This design began as an antibody Fv, a heavy chain (H:) paired with a light chain (L:), placed against the TfoX N-terminal domain-containing protein from an unclassified Armatimonadota. Residues carrying H: or L: belong to the binder, and residues without a prefix belong to the target. Numbering runs sequentially along each chain.

Target sequence: MPNDKAQIEAWMAQMNAHTPVRTRAMFGGHGFYAGDIFFALADDNHLYFKVDDSNRADFESHGMEPFVPWPGAAPMGYYPLPTAILNDPEELGVWMDAAIAVAEANKKPARPRKKKA

Starting design: VH: EVQLVESGGGLVQPGGSLRLSCAASGFTFIDDALNWVRQAPGKGLEWVGFIQNTKYDETTEYSTSVKGRFTISRDNSKNTLYLQMNSLRAEDTAVYYCARSHLGVFPDFWGQGTLVTVSS VL: DIQMTQSPSSLSASVGDRVTITCRASSSVDFFHWYQQKPGKAPKLLIYDTSYLYSGVPSRFSGSGSGTDYTLTISSLQPEDFATYYCQQSSDDLATFGQGTKLEIK

A model of the two together, with the target as the first chain:
């Protein structure tokens, strides 16, 4: 299901209170960036943050399960943000920083290679 | 059953125009983003652009190779995607595929394609 | 635009072989995918978001990678796997494909 524009705007206002965030519609949903770092996505009126082993336990302790893009698909490395966290500006900032760090580690190698094939 | 069927391909002279259609069925058309992807004979795939679903104002994005010359549109009452191609060049010769984008994941269903030949 | 370079451009292999195809992006990407295309047919999605198998794709296919370097592996090649394989990235509204790797029977 497509996301509600009003919901996207509300999430943007909450996240921008912590750090500059931009959003773009893509692939039937929305992506969220801090600078060039894609750290979150919105699908079917749910906001998902990027997760790896470093922050998974936080989400699981709130009973969150990973994003599954269609019935029967494998889970992806994104988890729904708990409402309690979304509505706590200090905690939201902490969880945003963690998701951005996960995404940044996956995006930037330690030093880029010079030549492409 | 999900179907995407392209039509409108043919022979056209350089500088000419052509409009491609993609008829969709078997899914809720208005909920999905749609893509055009092309493949020149004997060559690889090239993404042409996409159009977003209606809830997100049907915004479009294009590859640099076609921006300013091609226009993607959709008619949701007919479940049809369009590609208007203007100022055609020989390098636009290709099979043109339409493809839907699945929720948060890019194109998962593709049509069989329609051939456009740009030749004097 | 992000350029995607696949290696090798073509290879010959026998049924039962393990095959590895690599793809390098000119800069980091947000999403990375693999497609299979047989002659005269439209491409089919194999693997989405680096490593997740699309519905109906056999478990002999696997994907891995991060940053700019990505790999498609076929663990035991079958006759129906002879095809051309494409990588594709999605980032910040743009999508680009690699030039393709043609996998032929030896």
């Amino acid at each position: 299901m497509p996301n509600d524009k009003a919901q996207i705007e509300a999430w943007m206002a909450q996240m921008n209170a912590h750090t500059p965030v931009r959003t773009r519609a893509m692939f039937g949903g929305h992506g969220f960036y801090a600078g060039d770092i894609f750290f979150a996505l919105a699908d079917d009126n749910h906001l998902y943050f990027k997760v790896d082993d470093s922050n998974r336990a936080d989400f699981e302790s709130h009973g969150m399960e990973p994003f599954v893009p269609w019935p029967g698909a494998a889970p992806m490395g994104y988890y729904p943000l708990p409402t309690a966290i979304l509505n706590d500006p200090e905690e939201l900032g902490v969880w945003m920083d963690a998701a951005i760090a996960v995404a940044e580690a996956n995006k930037k190698p330690a030093r880029p290679r010079k030549k492409k094939a | 059953e999900v179907q995407l069927v392209e039509s409108g391909g043919g022979l056209v002279q350089p500088g000419g125009s052509l409009r491609l259609s993609c008829a969709a069925s078997g899914f809720t058309f208005i909920d999905d983003a749609l893509n055009w992807v092309r493949q020149a004979p004997g060559k690889g795939l090239e993404w042409v652009g996409f159009i977003q679903n209606t809830k997100y104002d049907e915004t479009t994005e294009y590859s640099t190779s076609v921006k300013g010359r091609f226009t993607i549109s959709r008619d949701n009452s007919k479940n049809t995607l369009y590609l208007q191609m203007n100022s055609l060049r020989a390098e636009d010769t290709a099979v043109y595929y339409c493809a839907r984008s699945h929720l948060g994941v890019f194109p998962d269903f593709w049509g069989q394609g329609t051939l456009v030949t740009v030749s004097s | 635009d992000i350029q995607m370079t696949q290696s090798p451009s073509s290879l010959s292999a026998s049924v039962g072989d393990r095959v590895t195809i690599t793809c390098r992006a000119s800069s980091s990407v947000d999403f990375f995918h693999w497609y299979q295309q047989k002659p005269g047919k439209a491409p089919k999605l194999l693997i989405y978001d680096t490593s997740y198998l699309y519905s109906g794709v056999p478990s002999r296919f696997s994907g891995s990678g991060s940053g700019t370097d990505y790999t498609l592996t076929i663990s035991s090649l079958q006759p129906e796997d002879f095809a051309t394989y494409y990588c594709q990235q999605s980032s910040d509204d743009l999508a680009t494909f690699g030039q393709g790797t043609k996998l032929e029977i030896k």

In the starting pose, CDR-H2 lay along the target's N-terminal tail, with H:Lys55 near Pro2 and Asp4 and H:Tyr56 hydrogen-bonded to Asn3. CDR-H3 covered Phe27 and reached Pro69 and Trp70. The light chain held Met76 and Trp70 through L:Tyr48, L:Tyr52 and L:Tyr54, while L:Asp30 paired with Lys107 and L:Asp92 with Arg22 and Arg24. Poses and outcomes alike were computed by a structure prediction model; nothing here was measured in an assay.

The first design carried H:K55S, in CDR-H2. The substitution was predicted not to matter for binding, and the starting design stayed the running best. H:Lys55 had touched Pro2 and Asp4; H:Ser55 kept only Pro2, while H:Tyr56 gained a hydrogen bond to His30. The shorter side chain gave up its reach to Asp4, and the new bond nearby may have made up for it.

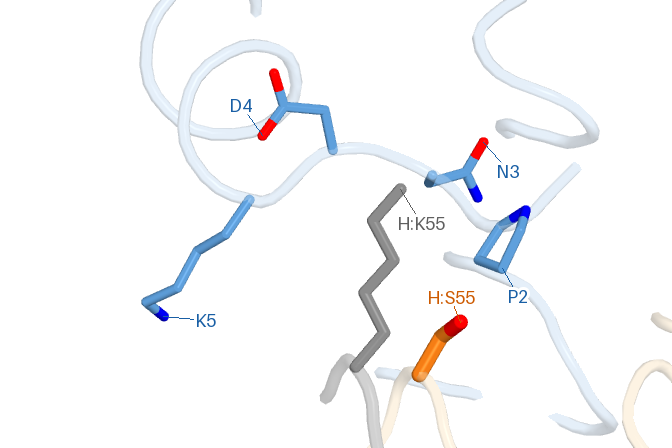
H:K55S, with the old side chain in gray, the new one in orange and target residues Pro2, Asn3, Asp4 and Lys5 in blue. The close-ups each come from a single predicted structure, whose polar contacts are dashed; the text follows the consensus of the predictions, so the two can differ.

The next design combined H:V105N and H:D108P in CDR-H3 with L:S90A in CDR-L3. With all three introduced, predicted binding was left essentially unchanged, and the running best stood. H:Val105 had rested against Pro69 and Trp70, and H:Asn105 held neither. H:Pro108 picked up Trp70, where H:Asp108 had touched nothing steadily, and L:Ala90 stayed on Phe27 as L:Ser90 had. One nonpolar contact on Trp70 probably stood in for another, though the edits were not separated.

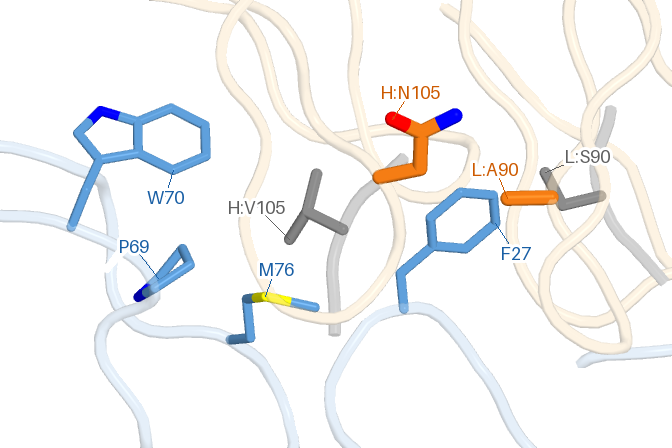
H:V105N and L:S90A, with target residues Phe27, Pro69, Trp70 and Met76.

H:N53F, in CDR-H2, followed. The variant showed reduced predicted binding and was dropped. H:Asn53 had made only slight contact with Gly28, whereas H:Phe53 lay against both Pro2 and Gly28. The contacts grew, so they do not explain the loss.

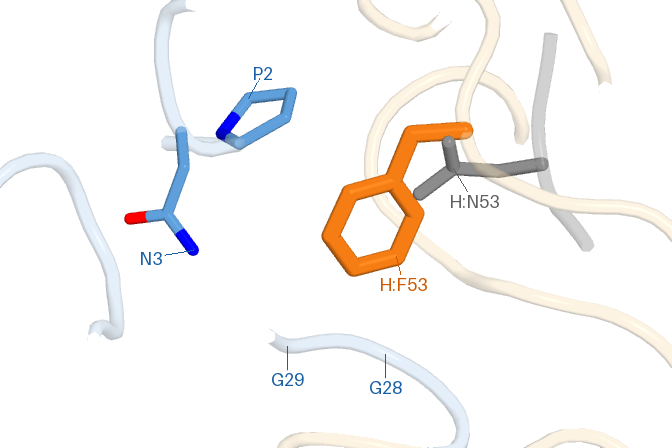
H:N53F, with target residues Pro2, Asn3, Gly28 and Gly29.

Another triple design joined H:D108P in CDR-H3, L:Y54Q in CDR-L2 and L:D92G in CDR-L3. Probably, the three together left the binder holding the target much more tightly; the predicted gain was large, and this became the running best. L:Asp92 lost its salt bridges to Arg22 and Arg24, leaving L:Gly92 in light contact with Arg24 through Phe27 and with Tyr33. L:Gln54 touched Trp70 only lightly where L:Tyr54 had covered it, H:Pro108 made no steady contact, and its neighbor H:Pro107 settled on Trp70. Losing two salt bridges would not by itself suggest a gain, and the credit stays shared among the three.

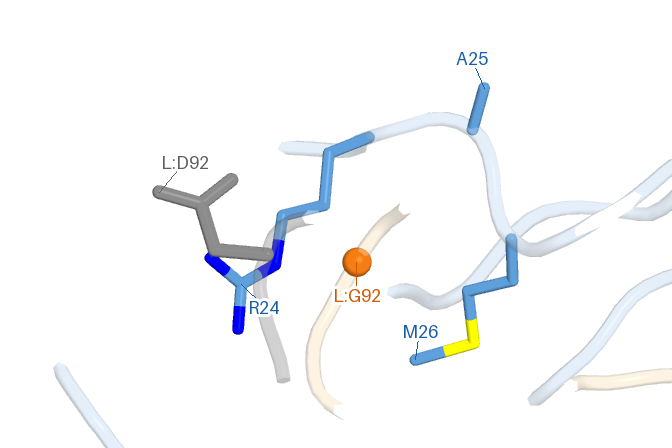
L:D92G, with the old binder laid onto the new pose and target residues Arg24, Ala25 and Met26.

L:D93F, in CDR-L3, was tried on that new background. Once it was in place, the binder was expected to hold the target more loosely, so it was not kept. L:Asp93 had touched Ala25 and hydrogen-bonded to the backbone of Phe27. L:Phe93 kept Ala25 but not the bond, and H:Ala33 lost its contact with Phe27. Phenylalanine's side chain cannot hydrogen-bond, which probably accounts for part of the loss.

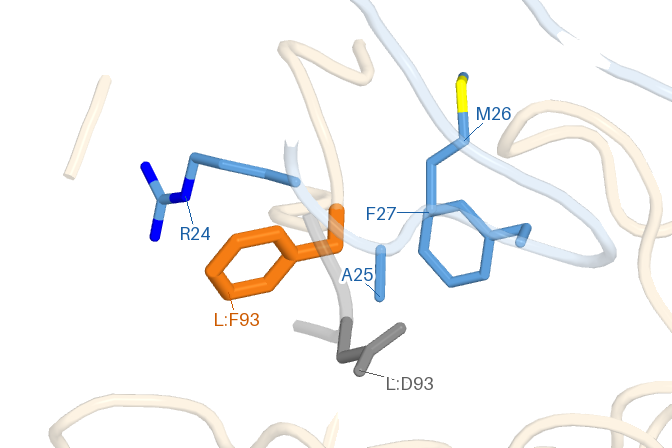
L:D93F, with target residues Arg24, Ala25, Met26 and Phe27.

H:L103F, in CDR-H3, came next. The model's comment on it was that it seems not to matter for binding, and the running best was retained. H:Leu103 sat on Leu41 and Phe67; H:Phe103 kept both and added Met26, Gly29 and Asp43. Both side chains are hydrophobic and likely suit this greasy patch, though the extra contacts brought no predicted gain.

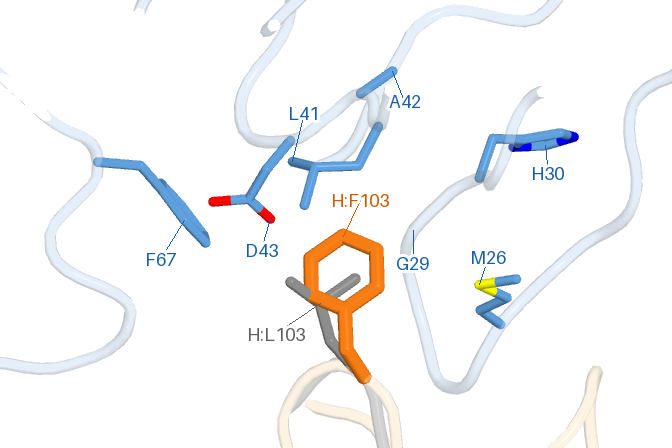
H:L103F, with target residues Met26, Gly29, His30, Leu41, Ala42, Asp43 and Phe67.

L:Q54Y, in CDR-L2, restored the starting residue at that position. Introduced into the running best, it left predicted binding essentially unchanged and was not carried forward. L:Tyr54 regained the firm contact with Trp70 that L:Gln54 made only lightly. That contact seems to be worth little here, which also suggests that L:Y54Q contributed little to the earlier large gain.

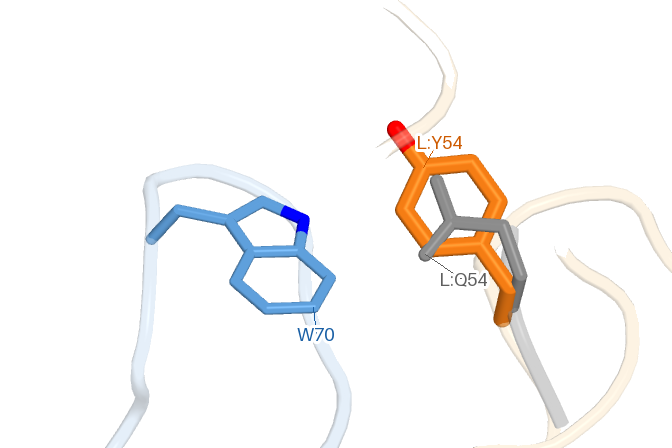
L:Q54Y, with target residue Trp70.

H:L103R returned to the middle of CDR-H3. The variant showed reduced predicted binding and was set aside. H:Arg103 formed a salt bridge with Asp43 and touched Phe67 and Pro69, but lost Leu41. H:His102 lost its hydrogen bond to Asp43, and H:Pro107 came away from Trp70. A charged side chain probably fits poorly beside Leu41 and Phe67, even with an acid within reach.

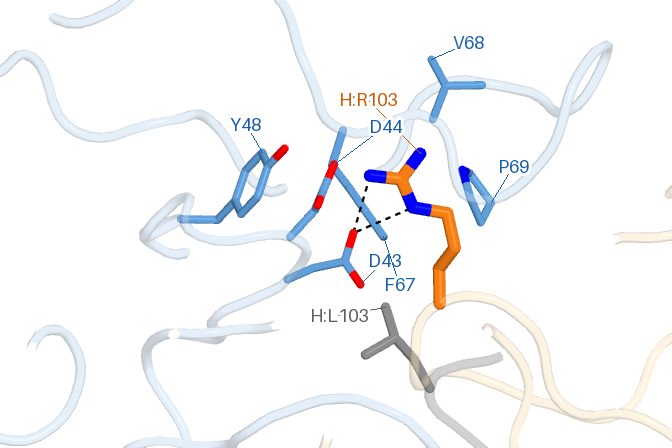
H:L103R, with the old binder laid onto the new pose and target residues Asp43, Asp44, Tyr48, Phe67, Val68 and Pro69.

The following design brought together H:H102N in CDR-H3, L:D30I in CDR-L1 and L:D93P in CDR-L3. Probably, the set left the binder holding the target less tightly, and the running best stood. H:Asn102 kept the hydrogen bond to the backbone of Pro69 but lost the one to Asp43. L:Ile30 kept Phe38 but gave up the salt bridge with Arg24 and the hydrogen bond to Tyr33. L:Pro93 lost the bond to the backbone of Phe27. Three polar links went at once, a likely cause that cannot be divided among the edits.

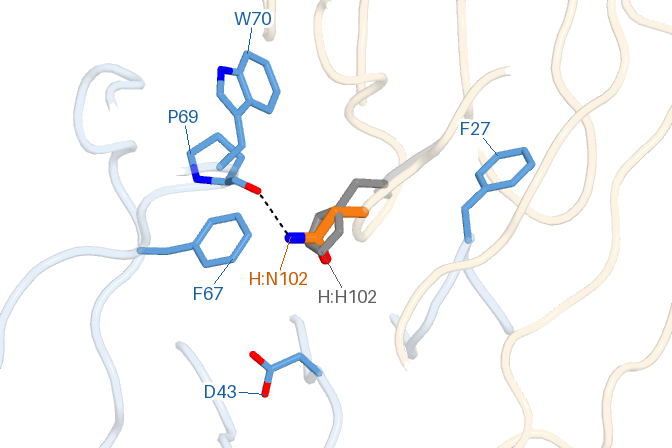
H:H102N, with target residues Phe27, Asp43, Phe67, Pro69 and Trp70.

H:Y56F in CDR-H2, H:P107L in CDR-H3 and L:Y48D in the light-chain framework were tested together. With them adopted, the binder was predicted to bind more loosely, and they were dropped. H:Phe56 kept Gly28, Gly29 and His30 but lost its hydrogen bond to His30. H:Leu107 stayed on Trp70 as H:Pro107 had. L:Asp48 kept only faint contact with Trp70 and Met76, and lost the bond to the backbone of Ala74. The small, charged aspartate is probably a poor replacement for tyrosine on that hydrophobic surface, though H:Y56F may share the blame.

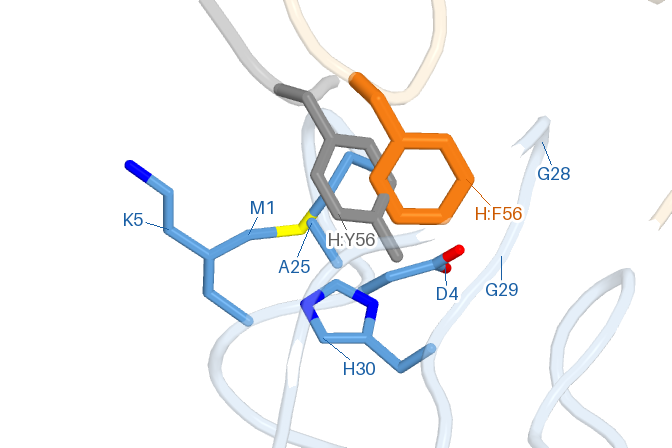
H:Y56F, with target residues Met1, Asp4, Lys5, Ala25, Gly28, Gly29 and His30.

L:Y52T, in CDR-L2, was a single substitution. It seems to help binding, by the model's estimate, and it became the running best. L:Tyr52 had touched Met76 and hydrogen-bonded to the backbone of Gly77; L:Thr52 touched Ala74 instead. Elsewhere, H:Asn53 reached Pro2, H:Lys55 formed a salt bridge with Asp4, and L:Phe31 met Met76. The local contacts did not improve, so any benefit may come from these shifts.

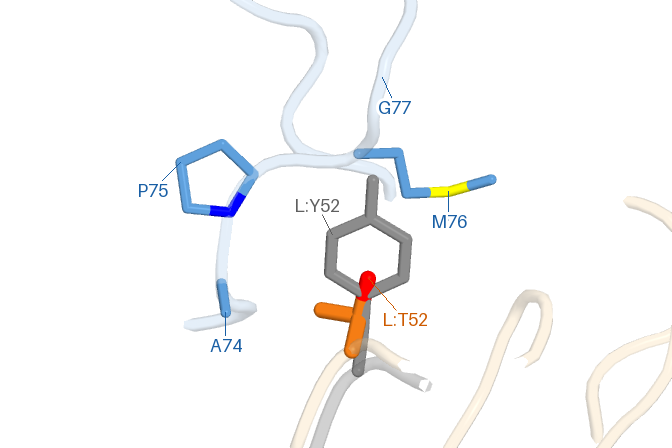
L:Y52T, with target residues Ala74, Pro75, Met76 and Gly77.

H:S101T in CDR-H3, L:Y48N in the framework and L:G92Y in CDR-L3 were then combined. Introduced into the running best, they weakened predicted binding and were not kept. H:Thr101 gained Phe27, and L:Tyr92 gained Arg24 and Tyr33. L:Asn48 lost Pro69, Trp70 and the bond to the backbone of Ala74, while L:Asp30 lost its salt bridge with Arg24. Asparagine offers little hydrophobic surface for Trp70, a plausible part of the loss.

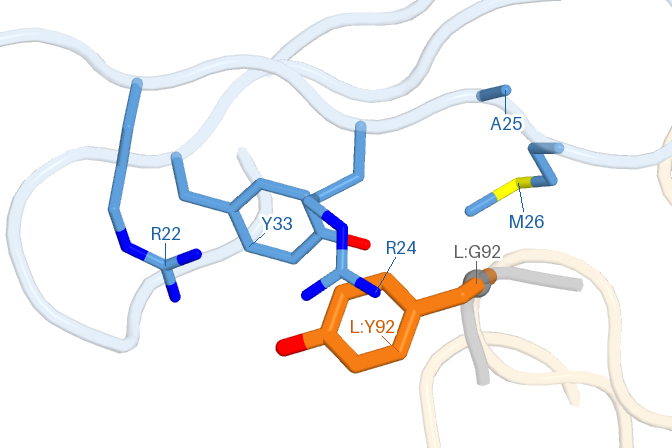
L:G92Y, with target residues Arg22, Arg24, Ala25, Met26 and Tyr33.

H:D32Y, in CDR-H1, was another single substitution. The variant showed improved predicted binding and became the running best. H:Asp32 had touched nothing steadily, whereas H:Tyr32 lay against Met1. H:Tyr56 gained Asn3, and H:His102 moved from Asp43 to Trp70. A large aromatic ring suits a hydrophobic methionine better than a carboxylate does, which probably helped.

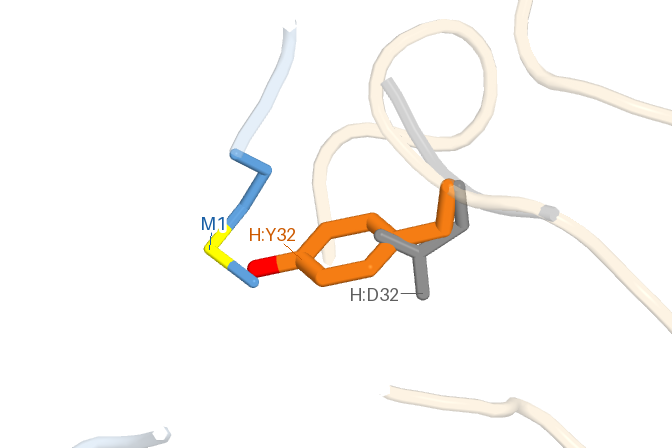
H:D32Y, with target residue Met1.

H:D31L in CDR-H1, H:Y56V in CDR-H2 and H:G104S in CDR-H3 were put together on this version. Probably, the trio left the binder holding the target far less tightly, and it was rejected. H:Tyr56 had hydrogen-bonded to Asn3, His30 and the backbone of Gly29; H:Val56 kept only faint contact with Pro2 and His30. H:Leu31 lost Pro2, H:Tyr32 lost Met1, H:Lys55 lost its salt bridge with Asp4, and H:Ser104 changed little. Valine cannot replace tyrosine's hydrogen bonds, a likely contributor, but the edits were not isolated.

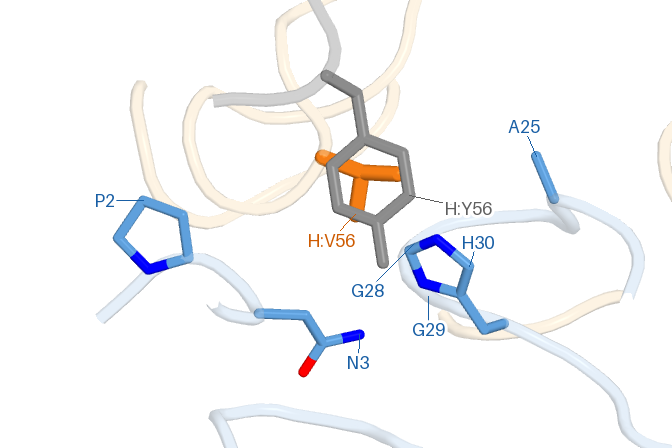
H:Y56V, with target residues Pro2, Asn3, Ala25, Gly28, Gly29 and His30.

H:Y56E in CDR-H2, H:L103I in CDR-H3 and L:D30N in CDR-L1 formed the next design. Once they were in place, the binder was predicted to hold the target more loosely, and the running best stood. H:Glu56 kept only the hydrogen bond to His30. H:Ile103 retained Met26, Leu41 and Phe67 and added neighbors. L:Asn30 kept its bond to Tyr33 but, being uncharged, lost the salt bridge with Arg24. The losses at H:56 and L:30 are the likelier causes.

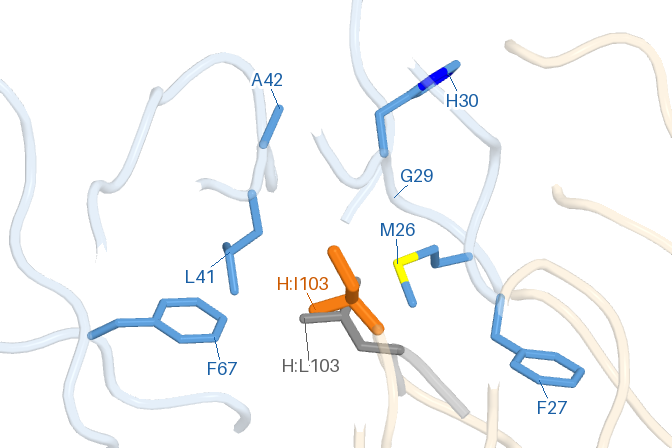
H:L103I, with target residues Met26, Phe27, Gly29, His30, Leu41, Ala42 and Phe67.

H:Y32D in CDR-H1 was combined with L:S91L and L:L94I in CDR-L3. The set seems to hurt binding, according to the prediction, and was not adopted. H:Asp32 lost Met1, L:Leu91 gained Arg24, and L:Ile94 touched Phe27 as lightly as L:Leu94 had. H:His102 went back from Trp70 to Asp43, and L:Asp30 lost its salt bridge with Arg24. Losing the aromatic contact with Met1 fits the earlier result at H:32, though the light-chain edits may also have counted.

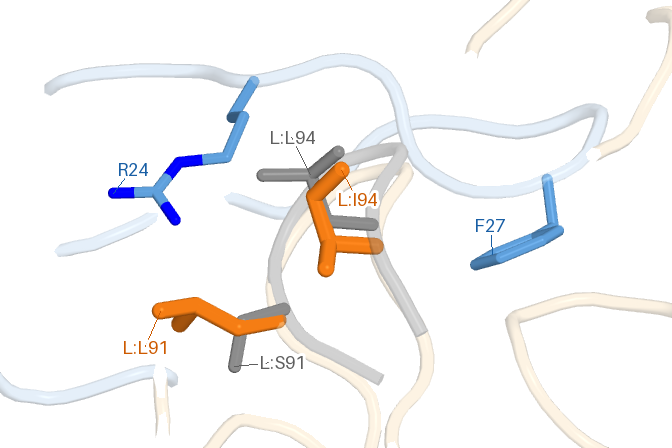
L:S91L and L:L94I, with target residues Arg24 and Phe27.

The overall best was therefore the design reached with H:D32Y, which also carried H:D108P, L:Y54Q, L:D92G and L:Y52T. It was predicted to bind far better than the starting design.

Final design: VH: EVQLVESGGGLVQPGGSLRLSCAASGFTFIDYALNWVRQAPGKGLEWVGFIQNTKYDETTEYSTSVKGRFTISRDNSKNTLYLQMNSLRAEDTAVYYCARSHLGVFPPFWGQGTLVTVSS VL: DIQMTQSPSSLSASVGDRVTITCRASSSVDFFHWYQQKPGKAPKLLIYDTSTLQSGVPSRFSGSGSGTDYTLTISSLQPEDFATYYCQQSSGDLATFGQGTKLEIK

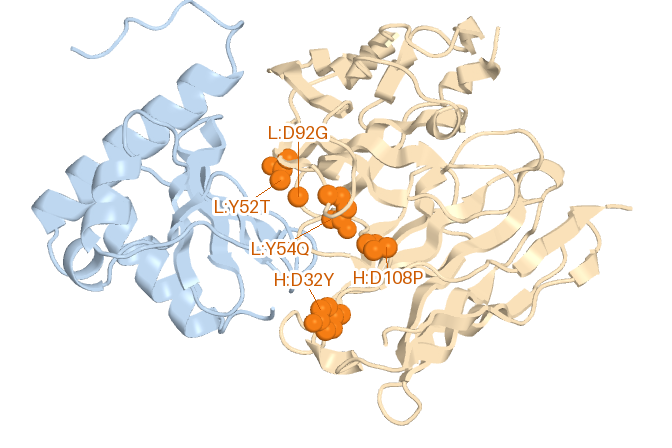
The whole final complex, with the target in pale blue, the binder in pale orange, and side chains that differ from the start as orange spheres.

Taken together, the predictions favored a binder that grips the target's N-terminal tail, the glycine turn after Phe27, and the hydrophobic surface around Trp70 and Met76. At H:32 they favored an aromatic side chain against Met1. At H:56 they favored tyrosine, which both touches and hydrogen-bonds around Asn3, Gly29 and His30; phenylalanine, valine and glutamate all appeared in weaker designs, though always with other edits. H:103 suited a hydrophobic side chain: leucine and phenylalanine did equally well, arginine alone did worse, and isoleucine was never tested alone. L:93 favored aspartate, bonded to the backbone near Phe27, over phenylalanine. L:Asp30, facing Arg24 and Tyr33, and L:Tyr48, on Trp70 and Met76, also looked worth keeping, but their replacements were tested only in groups. L:52 favored threonine over tyrosine, while L:54 tolerated either glutamine or tyrosine. The main things to avoid were charge beside Leu41 and Phe67, and phenylalanine at H:53, where added contact brought no predicted benefit.